The target is a SpoVT-AbrB domain-containing protein from Thiohalobacter thiocyanaticus.

Target sequence: MPKLDSRRRITLPENLCKQAGLGPGDELACFLINDRITVTKAAPHDSRGHNLSSQVLAVYEHADRVFHSHEAAAEWMTSPQRGLGMHTPSDLLTSDEGIQQVDDLLGRIEHGDYS

Starting antibody Fv, with heavy (H:) and light (L:) chains each numbered sequentially: VH: QVQLVQSGAEVKKPGSSVKVSCKASGGISSKNGFSWVRQAPGQGLEWMGWINRGLGMINYAQKFQGRVIITADESSNTAYMELNSLKSEDTAVYYCAKLIIKRSSPGDWSDVKIVVIWGQGTMVTVSS VL: DIVLTQTPLSLPVSLGDQASISCRSSQSVVLSSGSTYFHWYLQKPGQSPKLLIYKVSNRASGVPDRFSGSGSGTDFTLKISRVEAEDLGVYFCSQYIGLGITTFGAGTKLELK

The predicted pose of the binder on its target:
């Protein structure tokens, strides 16, 4: 089990990093979501250099609301999705376009769009 | 123009299974979502479950969990509902239904138009 | 689990009467977008249900303006300003609660006195 040291550092378990698609050299972002620290790839900046971290956080919060379960939302965000051409939602959160695709799909699920 | 046409009435013995089909026509794809709803004689509507292949989702009502299997076949534009271990209480008309949300633009959920298409219903009678 | 309670279960009327049907939800269901997917259906004898009102107050295509829906939170109402013979049947309220999941009220039979 990793221990938080005096500088708030931990060693991320290798199996979790593999499952999450995280590798050496990746820039990471940390979020507090439902009293849990979530570690994901750092959000990119838009074409004007603006940080997209707030938009990424909004997507994770939207998923939690849609699935009414942090565990179910996390599983969905890290699994290939038919609505995204079998891409994994968390892998798409590196661009403005990818963020919009994932958020639109969550909207379709939320609203029960059968079209 | 859009229609859902269901398979014909069935008479079944207790303990057996039934599989009702629902064929979509008029531009509807089986990739989209379908709900299954039943109505026992003289009773109200009871939601059984839903499938949406485009979203990769299936949900069943807890009452039917373990007895119902809902599937869709894209090549034939047909959805199916199979109910196993039939009891006399399962005597009902079984409906498929499709809810369509028309948005004014992608991502705009504030002003939508909703259309609901129902199949004609399939009577399933369970008697010894 | 969300339960929709309709009242009355039977509503005898004379033609031309105003009719009012209530549906109460055990919990408020407002999606994260602020939307409330609460609907009314009419089922005439021997027919499939048909959508009358969607998203609380919107009339479906072809539904006469004598039908109106209202409500918020947990309390919803369907009104018919002047009942006609074609309006007789069973009215069901319905609510979409997310993830494809729908629930129905028990129905209100609108019938002649």
């Amino acid at each position: 089990m990793p221990k938080l040291d005096s500088r708030r550092r931990i060693t991320l378990p290798e199996n979790l990093c593999k499952q999450a698609g995280l590798g050496p050299g990746d820039e990471l972002a940390c979020f507090l979501i439902n009293d849990r620290i979530t570690v994901t790839k750092a959000a990119p900046h838009d074409s004007r250099g603006h940080n997209l971290s707030s938009q990424v956080l909004a997507v994770y919060e939207h998923a939690d609301r849609v699935f009414h379960s942090h565990e179910a939302a996390a599983e969905w965000m890290t699994s290939p999705q038919r609505g995204l051409g079998m891409h994994t939602p968390s892998d798409l959160l590196t661009s403005d376009e990818g963020i919009q695709q994932v958020d639109d799909l969550l909207g379709r699920i939320e609203h029960g769009d059968y079209s | 123009q859009v229609q859902l046409v269901q398979s014909g009435a069935e008479v079944k013995k207790p303990g057996s299974s039934v599989k009702v089909s629902c064929k979509a026509s008029g531009g509807i794809s089986s990739k989209n979502g379908f709900s299954w709803v039943r109505q026992a004689p003289g009773q109200g509507l009871e939601w059984m479950g839903w499938i949406n292949r485009g979203l990769g989702m299936i949900n069943y009502a807890q009452k039917f969990q373990g007895r119902v299997i809902i599937t869709a076949d894209e090549s034939s534009n047909t959805a199916y509902m199979e109910l196993n271990s039939l009891k006399s209480e399962d005597t009902a008309v079984y409906y498929c239904a499709k809810l369509i949300i028309k948005r004014s633009s992608p991502g705009d959920w504030s002003d939508v138009k909703i259309v609901v298409i129902w199949g004609q219903g399939t009577m399933v009678t369970v008697s010894s | 689990d969300i339960v929709l309670t309709q009242t009355p279960l039977s509503l005898p009327v004379s033609l031309g009467d105003q009719a009012s049907i209530s549906c109460r939800s055990s919990q408020s269901v407002v999606l994260s977008s602020g939307s409330t997917y609460f609907h009314w259906y009419l089922q005439k004898p021997g027919q499939s249900p048909k959508l009358l009102i969607y998203k609380v107050s919107n009339r479906a295509s072809g539904v006469p303006d004598r039908f109106s829906g209202s409500g918020s939170g947990t309390d919803f109402t369907l009104k018919i300003s002047r009942v006609e013979a074609e309006d007789l049947g069973v009215y069901f309220c319905s609510q979409y609660i997310g993830l494809g999941i729908t629930t129905f009220g028990a129905g209100t039979k609108l019938e002649l006195k």

Every structure and binding effect described here is computed, and none has been measured.

## Trial 1: H:W109 and L:L31

Is H:W109->S/L:L31->Y likely to gain or lose affinity?

Result: It is predicted to lose affinity, and the starting design remains the parent.

In the parent, H:W109 in CDR-H3 rests against G107, R108 and H111 of a target helix (target residues carry no prefix). L:L31 in CDR-L1 touches E110 and H111. The variant cannot be placed reliably, so its contacts are unknown. Losing a broad ring or enlarging the leucine could each be responsible.

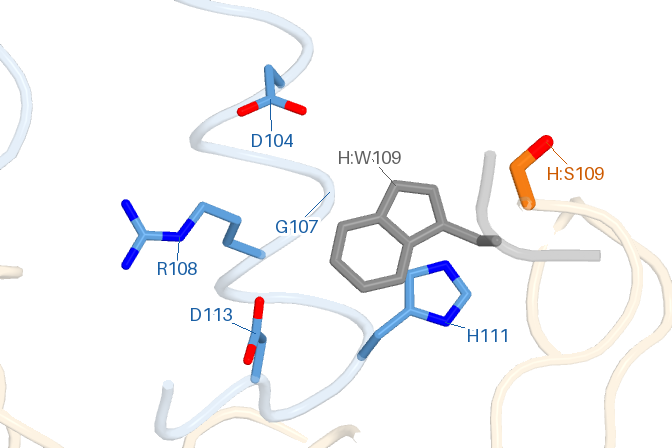
H:W109->S laid onto the parent's pose near G107, R108 and H111, with the old side chain gray, the new one orange and target residues blue. The close-ups each come from a single predicted structure, whose polar contacts are dashed; some don't hold up in repeat predictions, and the text doesn't count them.

## Trial 2: H:L99

Is H:L99->R a predicted improvement over the parent?

Result: Yes, an improvement, and it is carried forward.

The CDR-H3 leucine lies against Y114, whereas arginine hydrogen-bonds to the backbone of H111. Elsewhere, framework residue H:E74 gains a salt bridge with R82, and L:L31 loses touch with H111. A long hydrogen-bond donor probably suits this spot because it can reach a backbone carbonyl that leucine cannot satisfy.

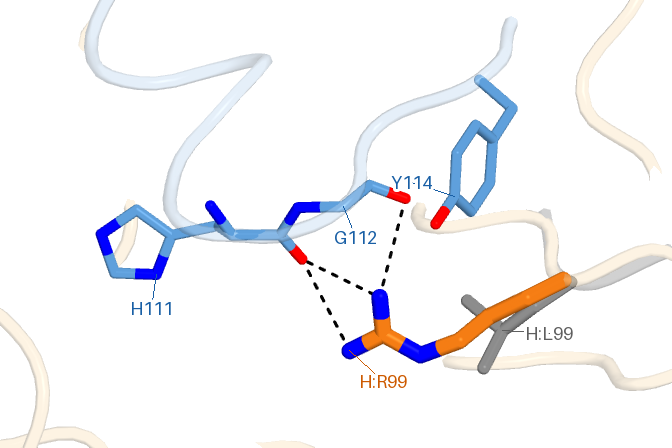
H:L99->R with target residues H111, G112 and Y114.

## Trial 3: H:G33 and L:S32

What is H:G33->I/L:S32->A expected to do to binding?

Result: It is expected to impair it, and the parent stays.

H:G33 in CDR-H1 has no stable contact in the parent, and isoleucine adds one with Y114. In CDR-L1, alanine keeps the backbone bond to E110 and touches R65, but lacks the serine's hydrogen bonds to E110 and H111. The H:E74 salt bridge also goes. The new packing may not repay the lost polar contacts, though neither edit is tested alone.

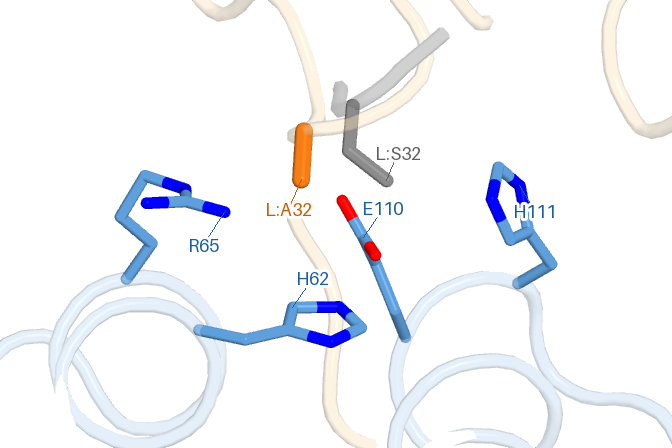
L:S32->A with target residues R65, E110 and H111.

## Trial 4: H:R99 and H:V115

Does the modelled H:R99->P/H:V115->T variant lose affinity?

Result: Yes, the prediction is a loss, so both edits are dropped.

Proline cannot donate the arginine's hydrogen bond to H111 and finds no lasting contact of its own. H:115, also in CDR-H3, has no consistent target contact as valine or threonine. The H:E74 salt bridge disappears too. The missing arginine is a plausible cause, but either edit could alter the loop's shape.

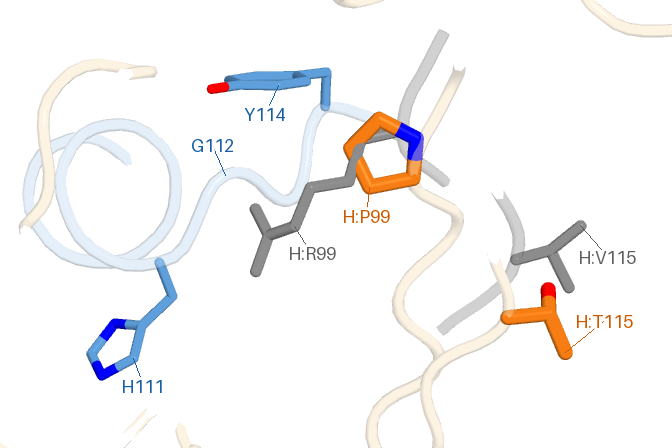
H:R99->P/H:V115->T with target residues H111, G112 and Y114.

## Trial 5: H:R99 and L:L99

Does H:R99->L/L:L99->N reduce the computed affinity?

Result: Yes, it seems to decrease, and the parent is kept.

H:99 returns to packing against Y114 and gives up its bond to H111, undoing the favorable edit of trial 2. In CDR-L3, L:L99 sits against F67, while asparagine only grazes I109. A polar amide is probably a poor match for that hydrophobic surface, but the reversal alone might explain the decline.

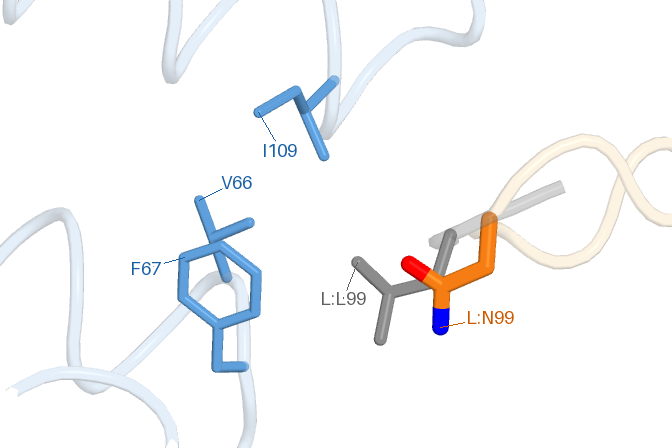
L:L99->N with target residues V66, F67 and I109.

## Trial 6: H:W109

Is H:W109->Y likely to gain or lose affinity?

Result: Likely neither; predicted affinity holds, and the parent is unchanged.

Tryptophan covers G107, R108, H111 and D113. Tyrosine lets go of R108, keeps the other three and adds a hydrogen bond to D113. The smaller ring and the new bond may roughly cancel.

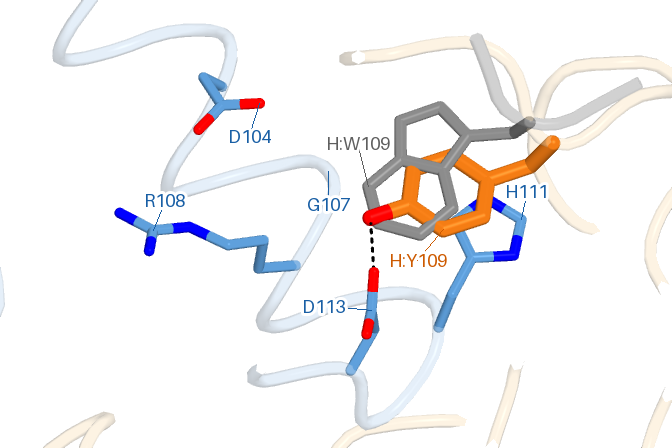
H:W109->Y with target residues G107, R108, H111 and D113.

## Trial 7: H:R103

Does H:R103->W improve on the parent's predicted binding?

Result: No, it is a large step backward and is discarded.

This CDR-H3 arginine forms salt bridges with D104 and D113, despite lying near the positive R108. With tryptophan, no dependable pose emerges. A bulky neutral ring cannot pair with those acids, which suggests that their attraction to arginine outweighs the nearby repulsion.

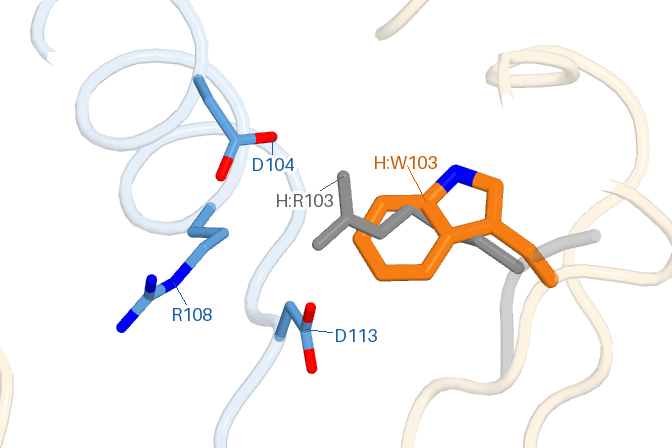
H:R103->W laid onto the parent's pose, with target residues D104, R108 and D113.

## Trial 8: H:L55

How should H:L55->P affect binding?

Result: It is predicted to weaken it, so leucine stays.

From CDR-H2, leucine reaches both R108 and I109, while proline reaches only I109. H:K31 also loses its contact with Y114. Proline probably covers too little of the helix, and it may constrain the binder's loop as well.

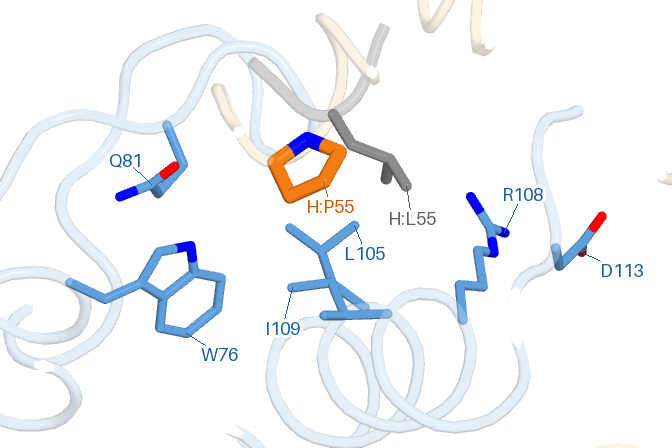
H:L55->P with target residues L105, R108 and I109.

## Trial 9: H:I101

Is H:I101->W predicted to lose affinity?

Result: Yes, modelled affinity is lost, and the edit is set aside.

Isoleucine and tryptophan at this CDR-H3 position both lie against H111 and D113, so the contacts do not explain the loss. The extra bulk finds no new partner and may simply be hard to accommodate.

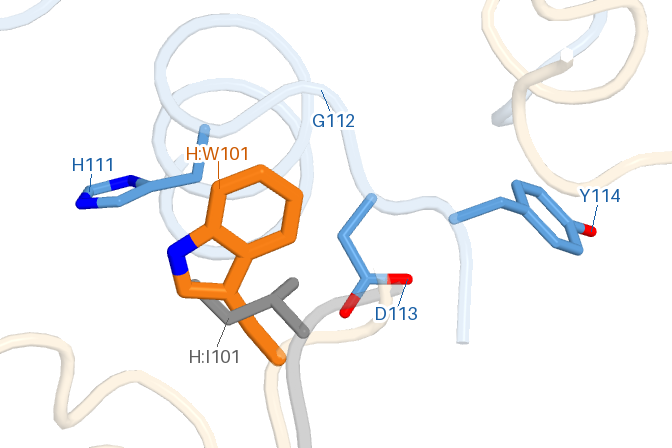
H:I101->W with target residues H111, G112, D113 and Y114.

## Trial 10: H:L55

Does H:L55->F reduce the computed affinity?

Result: No, it seems to increase, and this variant becomes the parent.

Phenylalanine keeps the leucine's contacts with R108 and I109 and extends to L105. The gain comes even though L:Y96 loses its packing against H111 and its bonds to the E110 and G112 backbone. Together with the proline result, this suggests that H:55 rewards broader hydrophobic coverage.

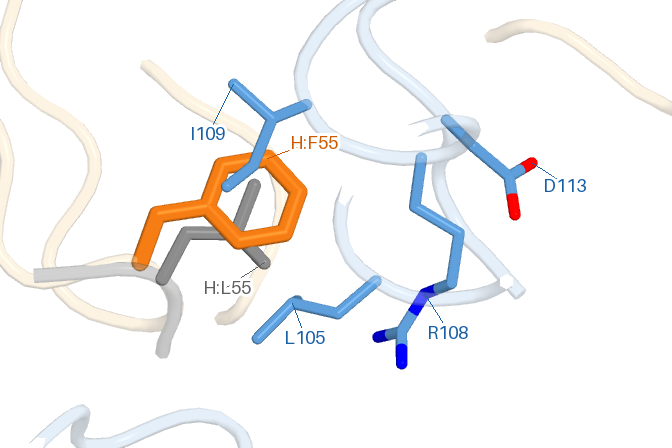
H:L55->F with target residues L105, R108 and I109.

## Trial 11: H:W109

With H:F55 in place, is H:W109->Y likely to gain or lose affinity?

Result: Again likely neither, so tryptophan remains.

As before, tyrosine trades contact with R108 for a hydrogen bond to D113. H:R103 also no longer sits close to the like charge of R108, without a clear predicted benefit. The site appears to accept either aromatic residue.

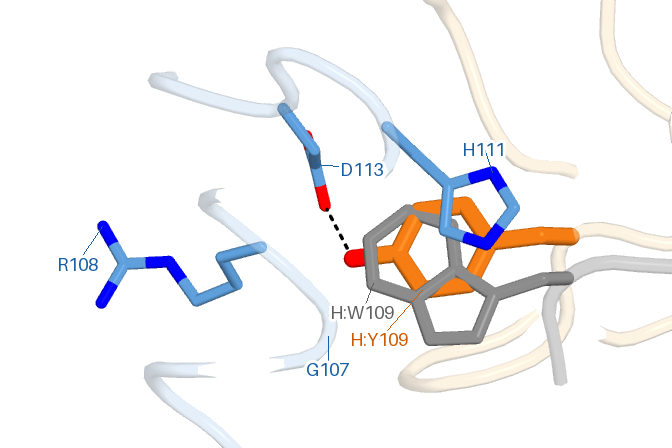
H:W109->Y with target residues G107, R108, H111 and D113.

## Trial 12: L:S33 and L:L99

Is L:S33->D/L:L99->P a predicted improvement over the parent?

Result: Yes, and both edits are carried forward.

L:S33 in CDR-L1 has no regular partner, whereas aspartate hydrogen-bonds to H111. Its neighbor L:S32 loses its own bond to H111 and gains one to R65. At L:99, proline keeps V66 and exchanges F67 for I109, so the contact stays hydrophobic. L:L31 regains H111, and L:Y96 regains its bond to the E110 backbone. Either edit, or both, could account for the gain.

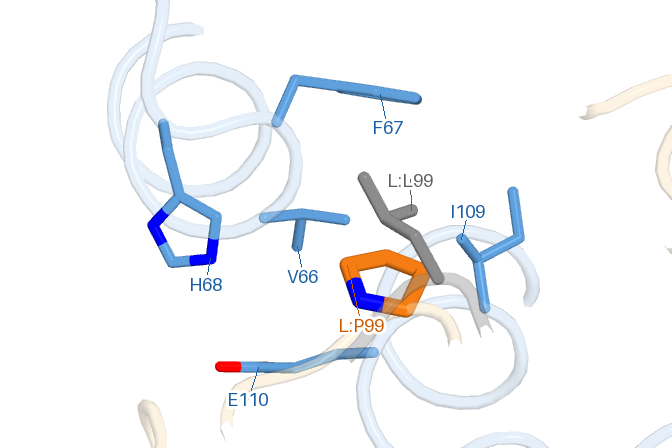
L:L99->P with target residues V66, F67 and I109.

## Trial 13: H:G54 and H:W109

What is H:G54->Y/H:W109->Y expected to do to binding?

Result: It is expected to improve it, and the pair joins the parent.

In CDR-H2, glycine hardly reaches R82, while tyrosine packs against it; aromatic rings are good partners for arginine. H:Y109 keeps H111 and D113 and bonds to the latter, but leaves G107 and R108. H:F55 loses I109. Since H:W109->Y alone was neutral twice, H:Y54 is the likelier source of the gain, although those comparisons used earlier parents.

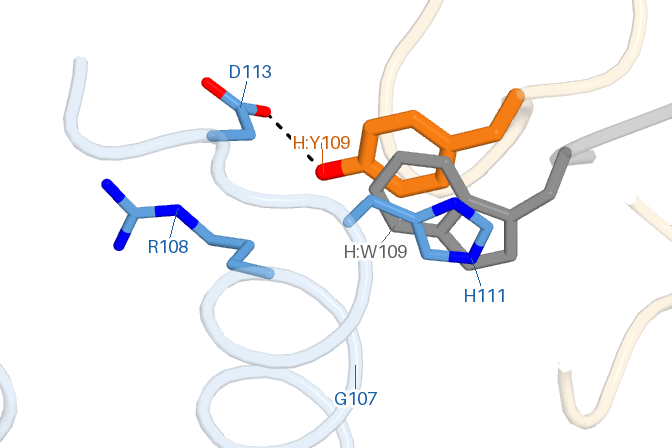
H:W109->Y with target residues G107, R108, H111 and D113.

## Trial 14: H:Y54 and L:G98

Does the modelled H:Y54->S/L:G98->R variant lose affinity?

Result: Yes, the predicted loss is large, and the parent stands.

Serine only brushes R82 and G83, giving up the ring's packing. In CDR-L3, arginine leans on H68, which glycine scarcely meets, but neighboring L:I97 loses its backbone bond to H68. H:M57 also leaves Y114, although H:N52 picks it up. The lost ring, a distorted CDR-L3 or both may be to blame.

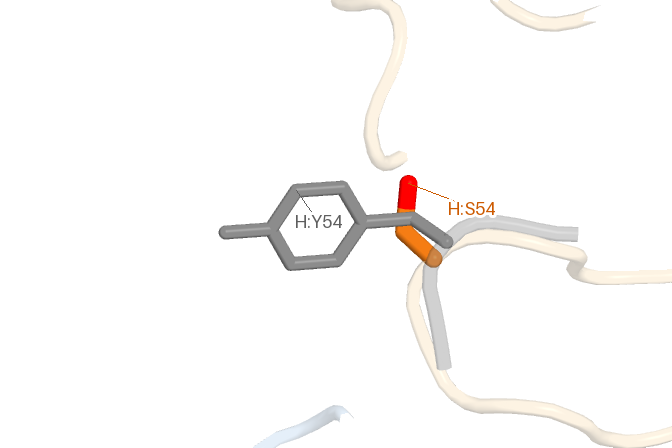
H:Y54->S with the parent laid onto the variant's pose and no target residue close enough to draw.

## Trial 15: L:L31 and L:P99

Does L:L31->F/L:P99->A reduce the computed affinity?

Result: Yes, it seems to fall sharply, and neither edit is kept.

Phenylalanine meets the same E110 and H111 as leucine. Proline fits against V66 and I109, whereas alanine makes only glancing contact with V66, E110 and Y114. L:S32 also loses both its backbone and side-chain bonds to E110. A ring may disturb CDR-L1, and alanine may be too small, but the two effects cannot be separated.

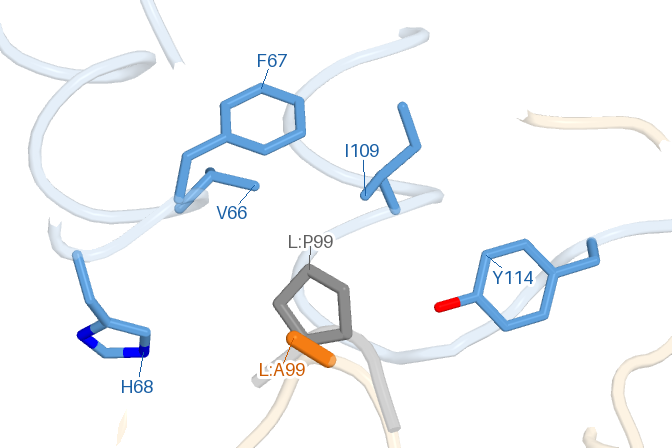
L:P99->A with target residues V66, I109 and Y114.

## Trial 16: L:L31

Is L:L31->H likely to gain or lose affinity?

Result: It is predicted to lose a great deal, so leucine is retained.

Histidine and leucine both touch E110 and H111, leaving the drop unexplained by contacts. Tyrosine and phenylalanine here also appeared in poorer variants, each alongside another edit. The position may prefer an aliphatic side chain to a flat ring.

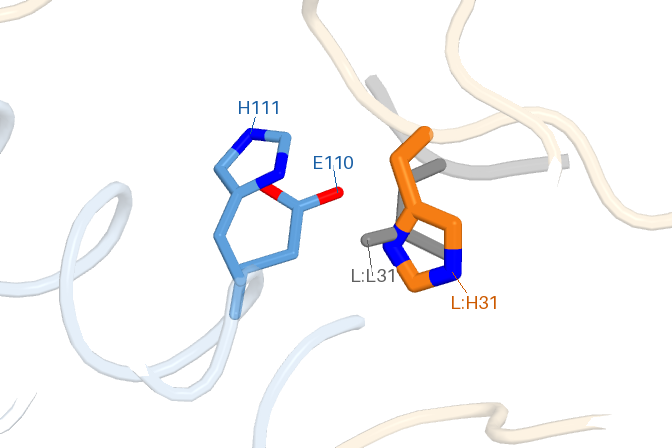
L:L31->H with target residues E110 and H111.

## What the target wants

The best design comes from trial 13 and is predicted to bind far better than the start, with a confidently modelled interface. It carries H:G54->Y/H:L55->F/H:L99->R/H:W109->Y/L:S33->D/L:L99->P.

Final sequence: VH: QVQLVQSGAEVKKPGSSVKVSCKASGGISSKNGFSWVRQAPGQGLEWMGWINRYFGMINYAQKFQGRVIITADESSNTAYMELNSLKSEDTAVYYCAKRIIKRSSPGDYSDVKIVVIWGQGTMVTVSS VL: DIVLTQTPLSLPVSLGDQASISCRSSQSVVLSDGSTYFHWYLQKPGQSPKLLIYKVSNRASGVPDRFSGSGSGTDFTLKISRVEAEDLGVYFCSQYIGPGITTFGAGTKLELK

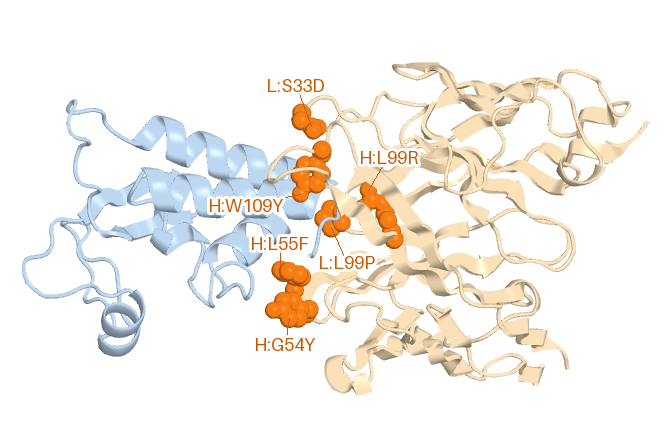
The whole final complex, with the target pale blue, the binder pale orange and side chains that differ from the start as orange spheres.

The predictions favor a binder centered on the target's helix end and following loop, from I109 to Y114. They favor arginine at H:99 for the H111 backbone, arginine at H:103 for D113, and tyrosine or tryptophan at H:109. Around E110, H111 and G112, the best model uses hydrogen bonds from L:S32, L:Y37 and L:Y96. The bond from L:D33 does not persist in the final model, so its value is uncertain.

On the flanks, the predictions favor aromatic CDR-H2 residues. H:Y54 lies against R82, which also pairs with H:E74, and H:F55 ends up against G83 and Y114, with H:W50 and H:M57 also on Y114. They favor a nonpolar residue such as L:P99 against V66 and I109.

They disfavor proline at H:55, tryptophan at H:101 or H:103, and histidine, perhaps any ring, in place of L:L31. With less certainty, because the edits came in pairs, they also disfavor removing the L:S32 hydroxyl, shrinking H:Y54, replacing L:G98 with arginine, and putting alanine or asparagine at L:99.